Biochemist: The target is a bacterial divalent cation tolerance protein of the CutA1 family.

Target sequence: MKTILVYITTSSEKEALHIGRALVSEKLAASVNMIPSIRSLYWWEGEIQDEGEVIILAKTTASLFESLKDRVAAMHSYVCPCVIAIPIEKGHAPFLEWIEAVTQPGNASL

Starting nanobody: QVQLVESGGGLVQAGGSLRLSCAASGFTESINWMHWYRQAPGKEREWVAAINLTNDSAHYADSVKGRFTISRDNAKNTVYLQMNSLKPEDTAVYYCNVLDLESEDVDDDYWGQGTQVTVSS

Predicted structure:
Amino acid sequence: MKTILVYITTSSEKEALHIGRALVSEKLAASVNMIPSIRSLYWWEGEIQDEGEVIILAKTTASLFESLKDRVAAMHSYVCPCVIAIPIEKGHAPFLEWIEAVTQPGNASL
Amino acid sequence: QVQLVESGGGLVQAGGSLRLSCAASGFTESINWMHWYRQAPGKEREWVAAINLTNDSAHYADSVKGRFTISRDNAKNTVYLQMNSLKPEDTAVYYCNVLDLESEDVDDDYWGQGTQVTVSS
């Protein structure tokens, strides 16, 4: 089982919290961290934009990436949100095991 | 103020179909998505489907993909959930939901009162 860190940018802390709560409560991520203030520079319509954003860092498994991406796309205010995976090459083994354990698919009736 | 009213629930045999409606009013520009959730007795609320209010793109939970279709009528500000091939495990109260991302109220998550769907075996 491969664990990943998913990098997501959002328009606001409120949006980030809303998305983060959904990912954790639906067991699509073991945990999320939010970086509440970043400065994003990018090209748009021939001009460099300079915008404030909020980052979500979600810890999950590679097998859940597509479900996580689809869920984020279904609540994100951007038409094309940044949702990208970064493989976790190494980690503290009990922590990686914890990520896998808490994100077990919810096939059983709850 | 945002108001959501669900309708169309009822009793249906397994394999049958129902169409739920969510009539909405009071929307602002910062409401981008309408969601359907469901809650069976003694269980936590479960996300079912969402539709984007700008481009009508639709998304579904894996448990309903291929059986449920979300759509809307822009003229009537109504979102529909067509539920086909119903199973007993689809039995729940179904809620529609929106979030206003620009409201300052921490409780700006808006929910309808729900509509009961019961699927008998």

Structural biologist: All the structures and binding outcomes here are computed predictions, with no experiments behind them.

Biochemist: Numbering each chain sequentially, the first round is H35F in the binder's CDR1. Hypothetically, would it make binding worse or better?

Structural biologist: Neither, by prediction. Histidine and phenylalanine both rest against target M75, so either ring seems to serve. Nearby, binder W33 loses contact with target A73 and moves its hydrogen bond from the backbone of H76 to that of M75. The starting design stays.

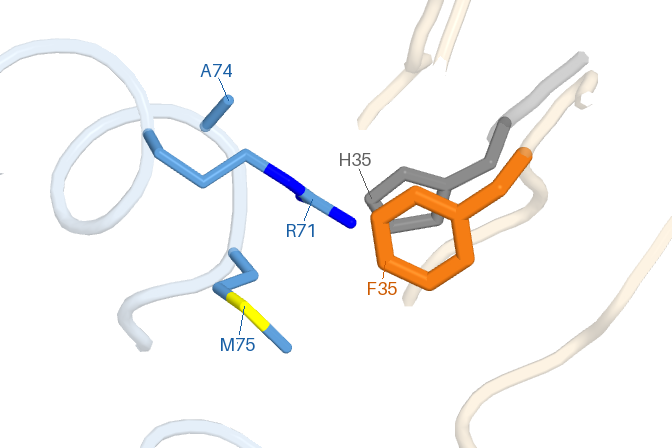
H35F near target R71, A74 and M75, with the old side chain gray, the new one orange and target residues blue. Here and below, any dashes link polar atoms that lie close in one sampled model; the description keeps to bonds found in a majority of the models.

Biochemist: Would D100P, in CDR3, hurt the binder's grip?

Structural biologist: Yes, it is predicted to weaken binding, so it is dropped. The backbone of D100 hydrogen-bonds to target K14, whereas the variant has no reliable placement on the target. Proline restricts the backbone and may disturb the loop's shape, though losing the aspartate could matter in itself.

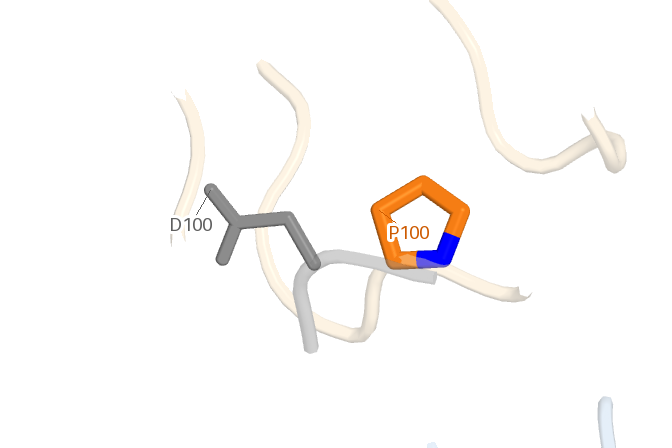
D100P, with no target residue close enough to be drawn.

Biochemist: Could you say whether L101H, next along the loop, is favourable?

Structural biologist: No, it is predicted to be unfavourable. L101 lies against E15 on a target helix. With histidine, the complex cannot be modelled with confidence, leaving no new contacts to explain the loss. Leucine stays.

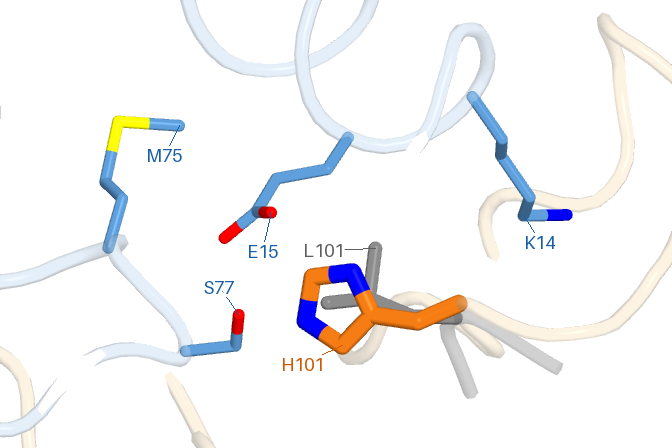
L101H with target K14, E15, M75 and S77.

Biochemist: Should L101D be avoided?

Structural biologist: Not necessarily; it is computed to be neutral. Aspartate still touches target E15, bringing like charges together, but adds a hydrogen bond to target H18. Binder D108 also gains contact with target K14 and a hydrogen bond to H18, while binder D100 loses its backbone bond to K14. Gains and costs plausibly cancel, and the replacement is not kept.

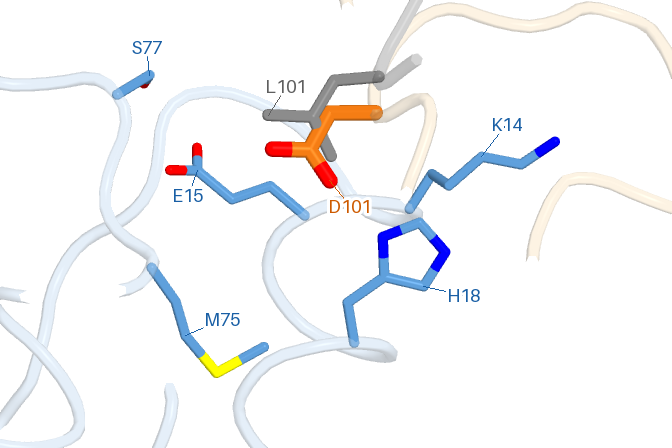
L101D with target K14, E15, H18, M75 and S77.

Biochemist: Would L99P, also in CDR3, make the binder worse or better?

Structural biologist: Worse, in the prediction. L99 sits against target H18, and the proline variant finds no convincing bound arrangement. It may both remove useful packing and constrain the loop. The starting design remains the best design so far.

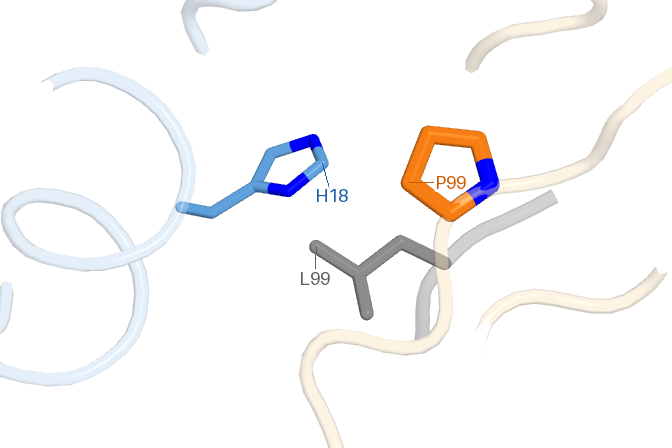
L99P beside target H18.

Biochemist: Would W33H, T54K and L101P together hurt its grip?

Structural biologist: No, predicted binding holds steady. In CDR1, W33 covers target A73, A74 and M75 and hydrogen-bonds to the backbone of H76. The smaller histidine lies against A74, M75 and H76 and bonds to the backbone of A74. Binder position 54, in CDR2, makes no lasting contact either way. Binder P101 gives up leucine's contact with target E15 and makes a backbone hydrogen bond to target K14, while binder D100 loses its own. This looks like an even exchange, and none of it is carried forward.

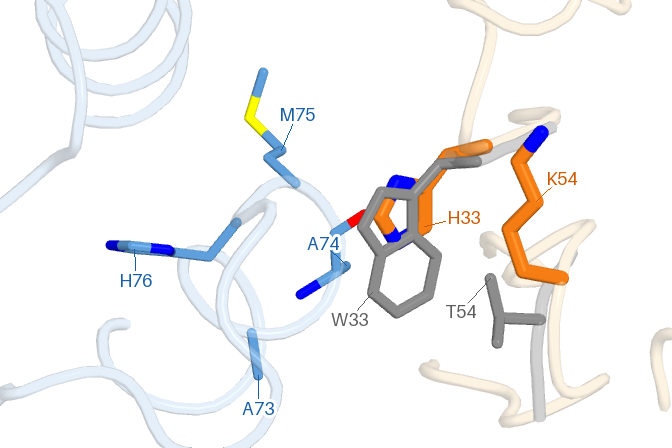
W33H and T54K with target A73, A74, M75 and H76.

Biochemist: Is the combination of H59R, S103D and D108Y favourable?

Structural biologist: No, it is predicted to be unfavourable and is set aside. Beforehand, H59 in CDR2 rests on target A73 and A74. In CDR3, the S103 backbone bonds to target K14, which D108 only grazes. The variant's position on the target is too uncertain to read contacts from, and no single replacement can be blamed.

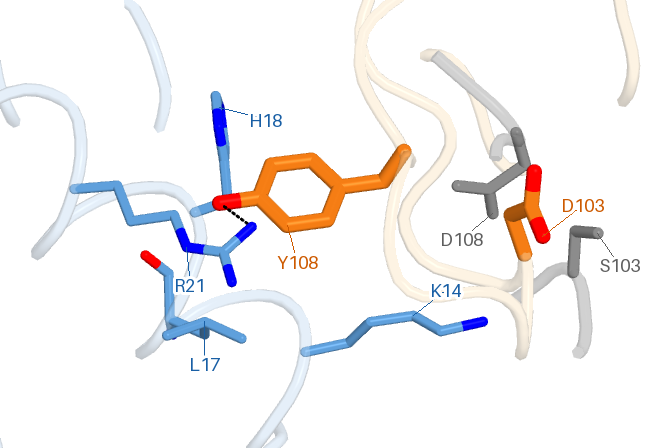
D108Y and S103D with target K14, L17, H18 and R21.

Biochemist: Should L99W be avoided?

Structural biologist: No, it boosts predicted binding. Leucine reaches only target H18, while tryptophan spreads across K14, E15 and H18. Its broad ring probably suits this helix face because it can cover both the histidine and the carbon stems of the charged side chains. Binder L101 also gains a backbone hydrogen bond to K14, and binder D108 settles against that lysine. This becomes the best design so far.

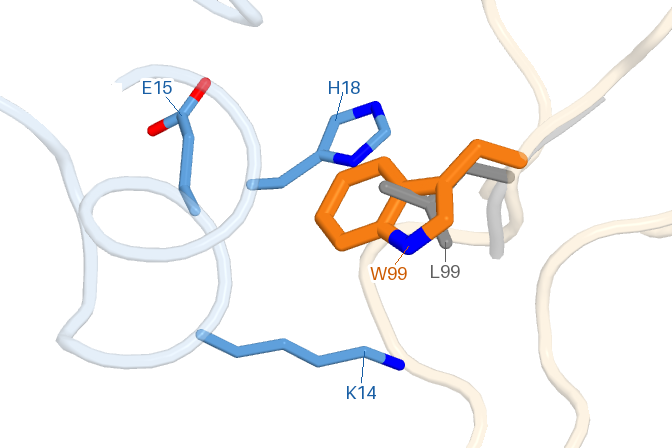
L99W with target K14, E15 and H18.

Biochemist: On that background, would N32Y, W33H and S103A make binding worse or better?

Structural biologist: Better, as modelled, and all three are carried forward. In CDR1, N32 has no stable contact, whereas tyrosine reaches S77 in a target loop. Binder H33 trades tryptophan's hydrogen bond to the target H76 backbone for bonds to the backbones of A73 and A74, and lies against A74, M75 and H76. Binder A50 now touches A74 too. Binder A103 keeps serine's backbone bond to target K14. The new contacts suggest a better CDR1 fit, but this round cannot separate the replacements.

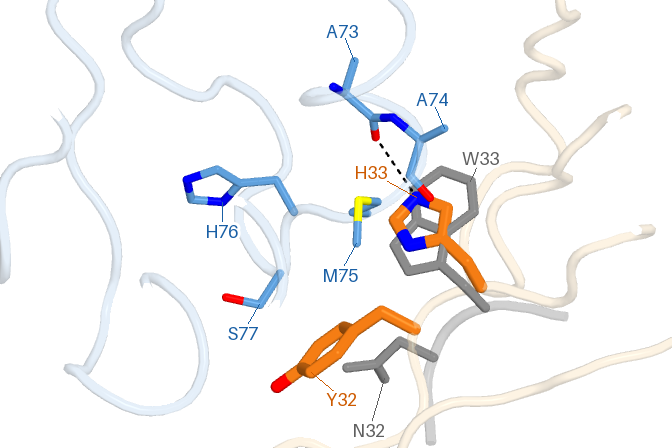
W33H and N32Y with target A73, A74, M75, H76 and S77.

Biochemist: Would Y32P, W99Y and D109S loosen the binder's hold?

Structural biologist: Yes, they are expected to weaken it, and they are discarded. Binder P32 only brushes target M75 and S77, where tyrosine sits against S77. Binder Y99 still meets target K14 and H18, as tryptophan does in the best design so far, while S109 in CDR3 loses aspartate's faint contact with H18. The backbone bond from binder L101 to K14 also disappears. Poorer packing in either loop could be responsible.

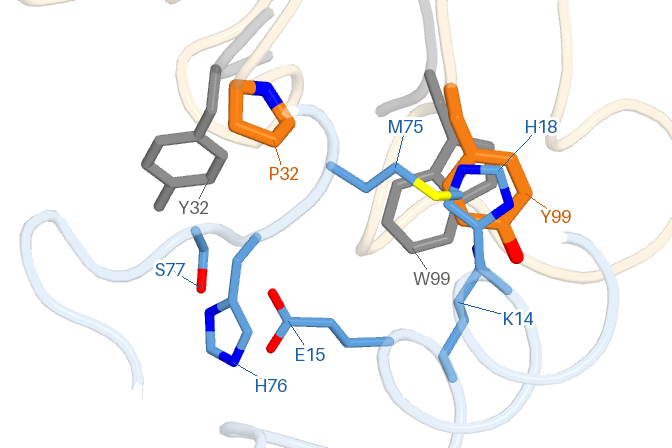
W99Y and Y32P with target K14, E15, H18, M75, H76 and S77.

Biochemist: Is A103S, restoring the serine, a favourable change?

Structural biologist: It is predicted to be neither favourable nor harmful, so alanine stays. Both residues bond to target K14 through their backbone, which needs no side-chain hydroxyl. That suggests the earlier gain comes from N32Y, W33H or the pair.

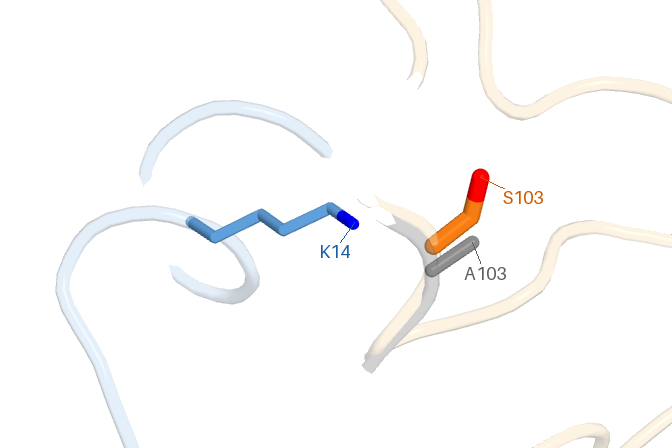
A103S beside target K14.

Biochemist: Should the combination of H59K, L101I and A103L be avoided?

Structural biologist: Yes, predicted binding drops, so it is not kept. Binder K59 retains contact with target A73 and A74 and adds a salt bridge to D70, but approaches the like charge of target K69. Binder I101 still touches target E15 but loses the backbone bond to target K14, while L103 keeps its own. K14 also loses its bond to the binder's D100 backbone and its salt bridge with D108, although binder D107 gains a salt bridge to target R21. The new charge pairs apparently cannot offset the costs, though I cannot single out one replacement.

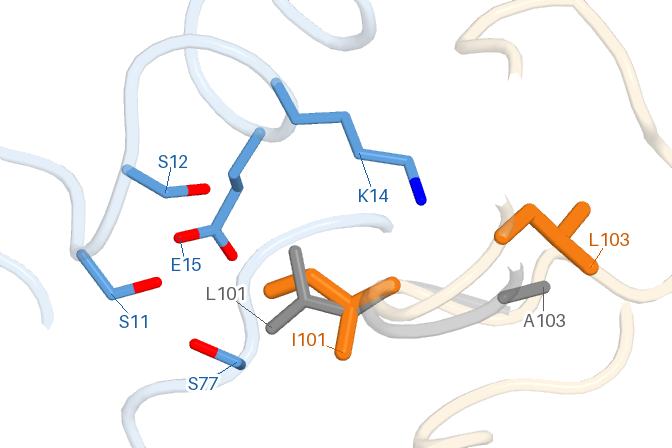
L101I and A103L with target S11, S12, K14, E15 and S77.

Biochemist: Hypothetically, would H59V, W99H and E102Q make it a worse binder or a better one?

Structural biologist: Far worse, by prediction. Binder V59 keeps target A74 but loses A73, and binder H99 keeps target H18 but loses K14. CDR3 position 102 only skims K14 with either residue. Binder L101 loses its backbone bond to K14, while binder H35 gains contact with A74. Smaller side chains at both patches may explain the fall, but their effects are entangled. None is kept.

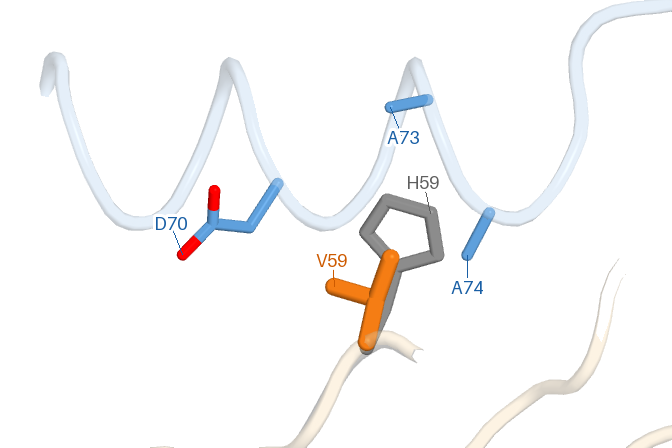
H59V with target D70, A73 and A74.

Biochemist: Would W99L alone hurt the grip?

Structural biologist: Yes, it weakens modelled binding. Leucine touches target H18 but lacks tryptophan's reach to K14. Binder L101 loses its backbone bond to K14 and binder A50 leaves target A74, although binder D108 gains a hydrogen bond to H18. Tryptophan stays. The L101 bond also vanishes in the variants carrying tyrosine or histidine at 99, so the larger ring may help seat the loop.

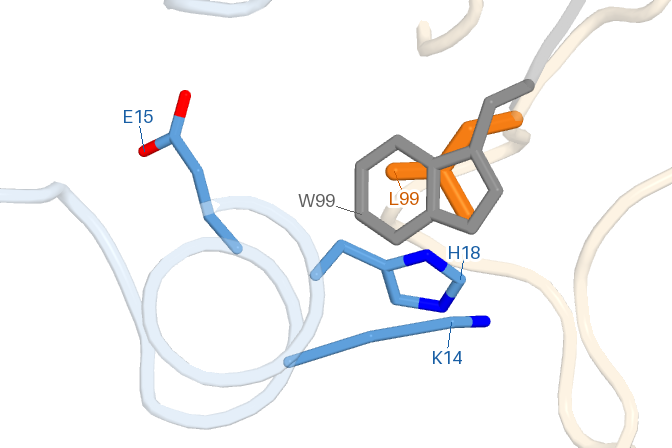
W99L with target K14, E15 and H18.

Biochemist: Could you say whether H59F is favourable?

Structural biologist: Yes, it is predicted to be favourable, giving a new best design so far. Phenylalanine rests on target A73 and A74 just as histidine does, and binder A50 loses contact with A74, so the contacts alone do not explain the gain. A plausible reading is that a nonpolar ring suits the alanine methyl groups and costs less to remove from water.

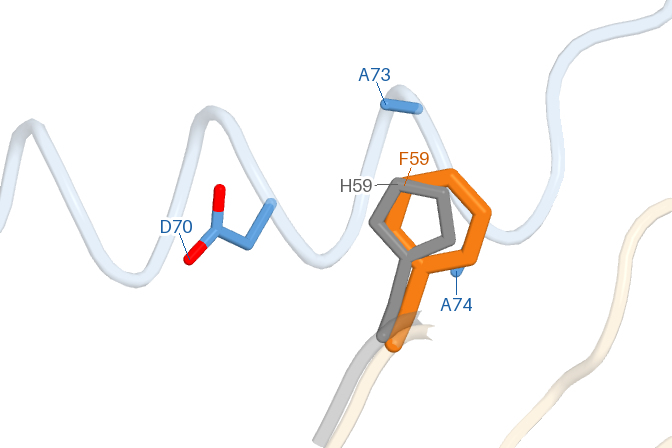
H59F with target D70, A73 and A74.

Biochemist: Should D100N be avoided?

Structural biologist: Yes, predicted binding drops sharply, and aspartate stays. D100 bonds to target K14 through its backbone, which asparagine could also do, yet the variant yields no trustworthy complex. That contact does not explain the loss. Since proline also does poorly here, the negative charge may help organise CDR3 or attract the lysine.

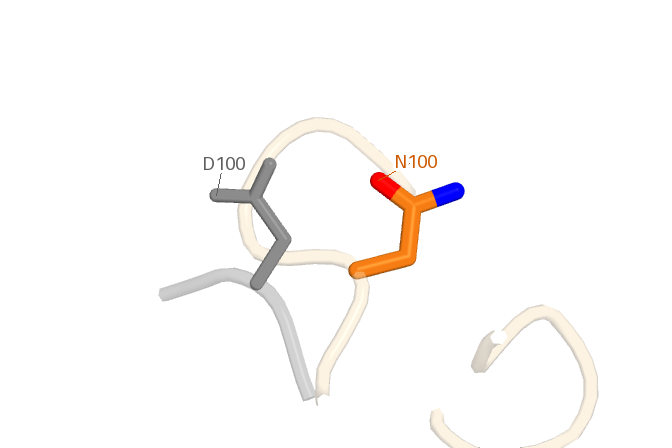
D100N laid onto the earlier design's pose, with no target residue close enough to be drawn.

Biochemist: Would N55T, in CDR2, make binding worse or better?

Structural biologist: Neither, according to the prediction. Asparagine hardly reaches V79 in a target loop, while threonine sits against it, perhaps helped by its methyl group. The added contact brings no clear benefit, so N55 stays.

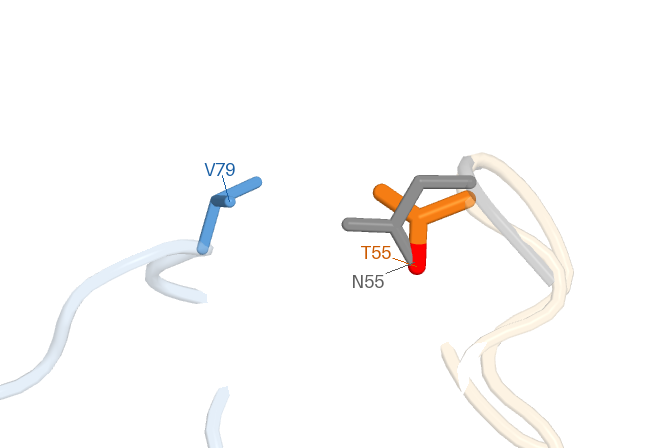
N55T beside target V79.

Biochemist: Which design comes out best overall?

Structural biologist: The one carrying N32Y, W33H, H59F, L99W and S103A. It is predicted to bind far better than the start, with a confidently modelled interface.

Its sequence: QVQLVESGGGLVQAGGSLRLSCAASGFTESIYHMHWYRQAPGKEREWVAAINLTNDSAFYADSVKGRFTISRDNAKNTVYLQMNSLKPEDTAVYYCNVWDLEAEDVDDDYWGQGTQVTVSS

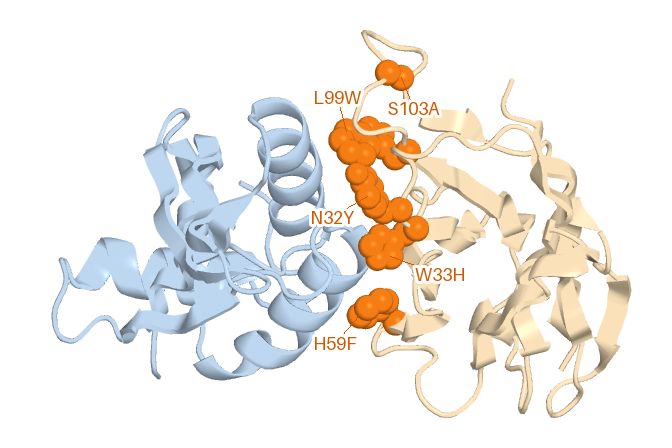
The whole final complex, with the target pale blue, the binder pale orange and side chains that differ from the start as orange spheres.

Biochemist: What does this target want from a binder?

Structural biologist: The predictions favour covering two patches. At the target helix bearing K14 and H18, they favour a broad tryptophan at binder position 99 and a CDR3 that surrounds K14, with backbone hydrogen bonds from D100, L101 and A103 and a salt bridge from D108. Position 100 prefers aspartate, 101 works with leucine and tolerates aspartate in the starting design, and 103 accepts alanine or serine.

At target A73 to S77, they favour a nonpolar ring, phenylalanine, at binder position 59 over the alanines. They also favour binder Y32 and H33 together, the tyrosine against S77 and the histidine bonding to the target's backbone. The binder's framework supports this patch: Y37 hydrogen-bonds to target R71, W47 lies against target R71 and A74, D62 bonds to target S67, and K65 pairs with target D70.

The predictions argue against proline at binder position 99 or 100, asparagine at 100, histidine at 101 and shrinking W99. Arginine, lysine and valine at 59 are suspect too, although they appear only alongside other replacements. An added contact or salt bridge does not guarantee better predicted binding, particularly if the hold on target K14 loosens.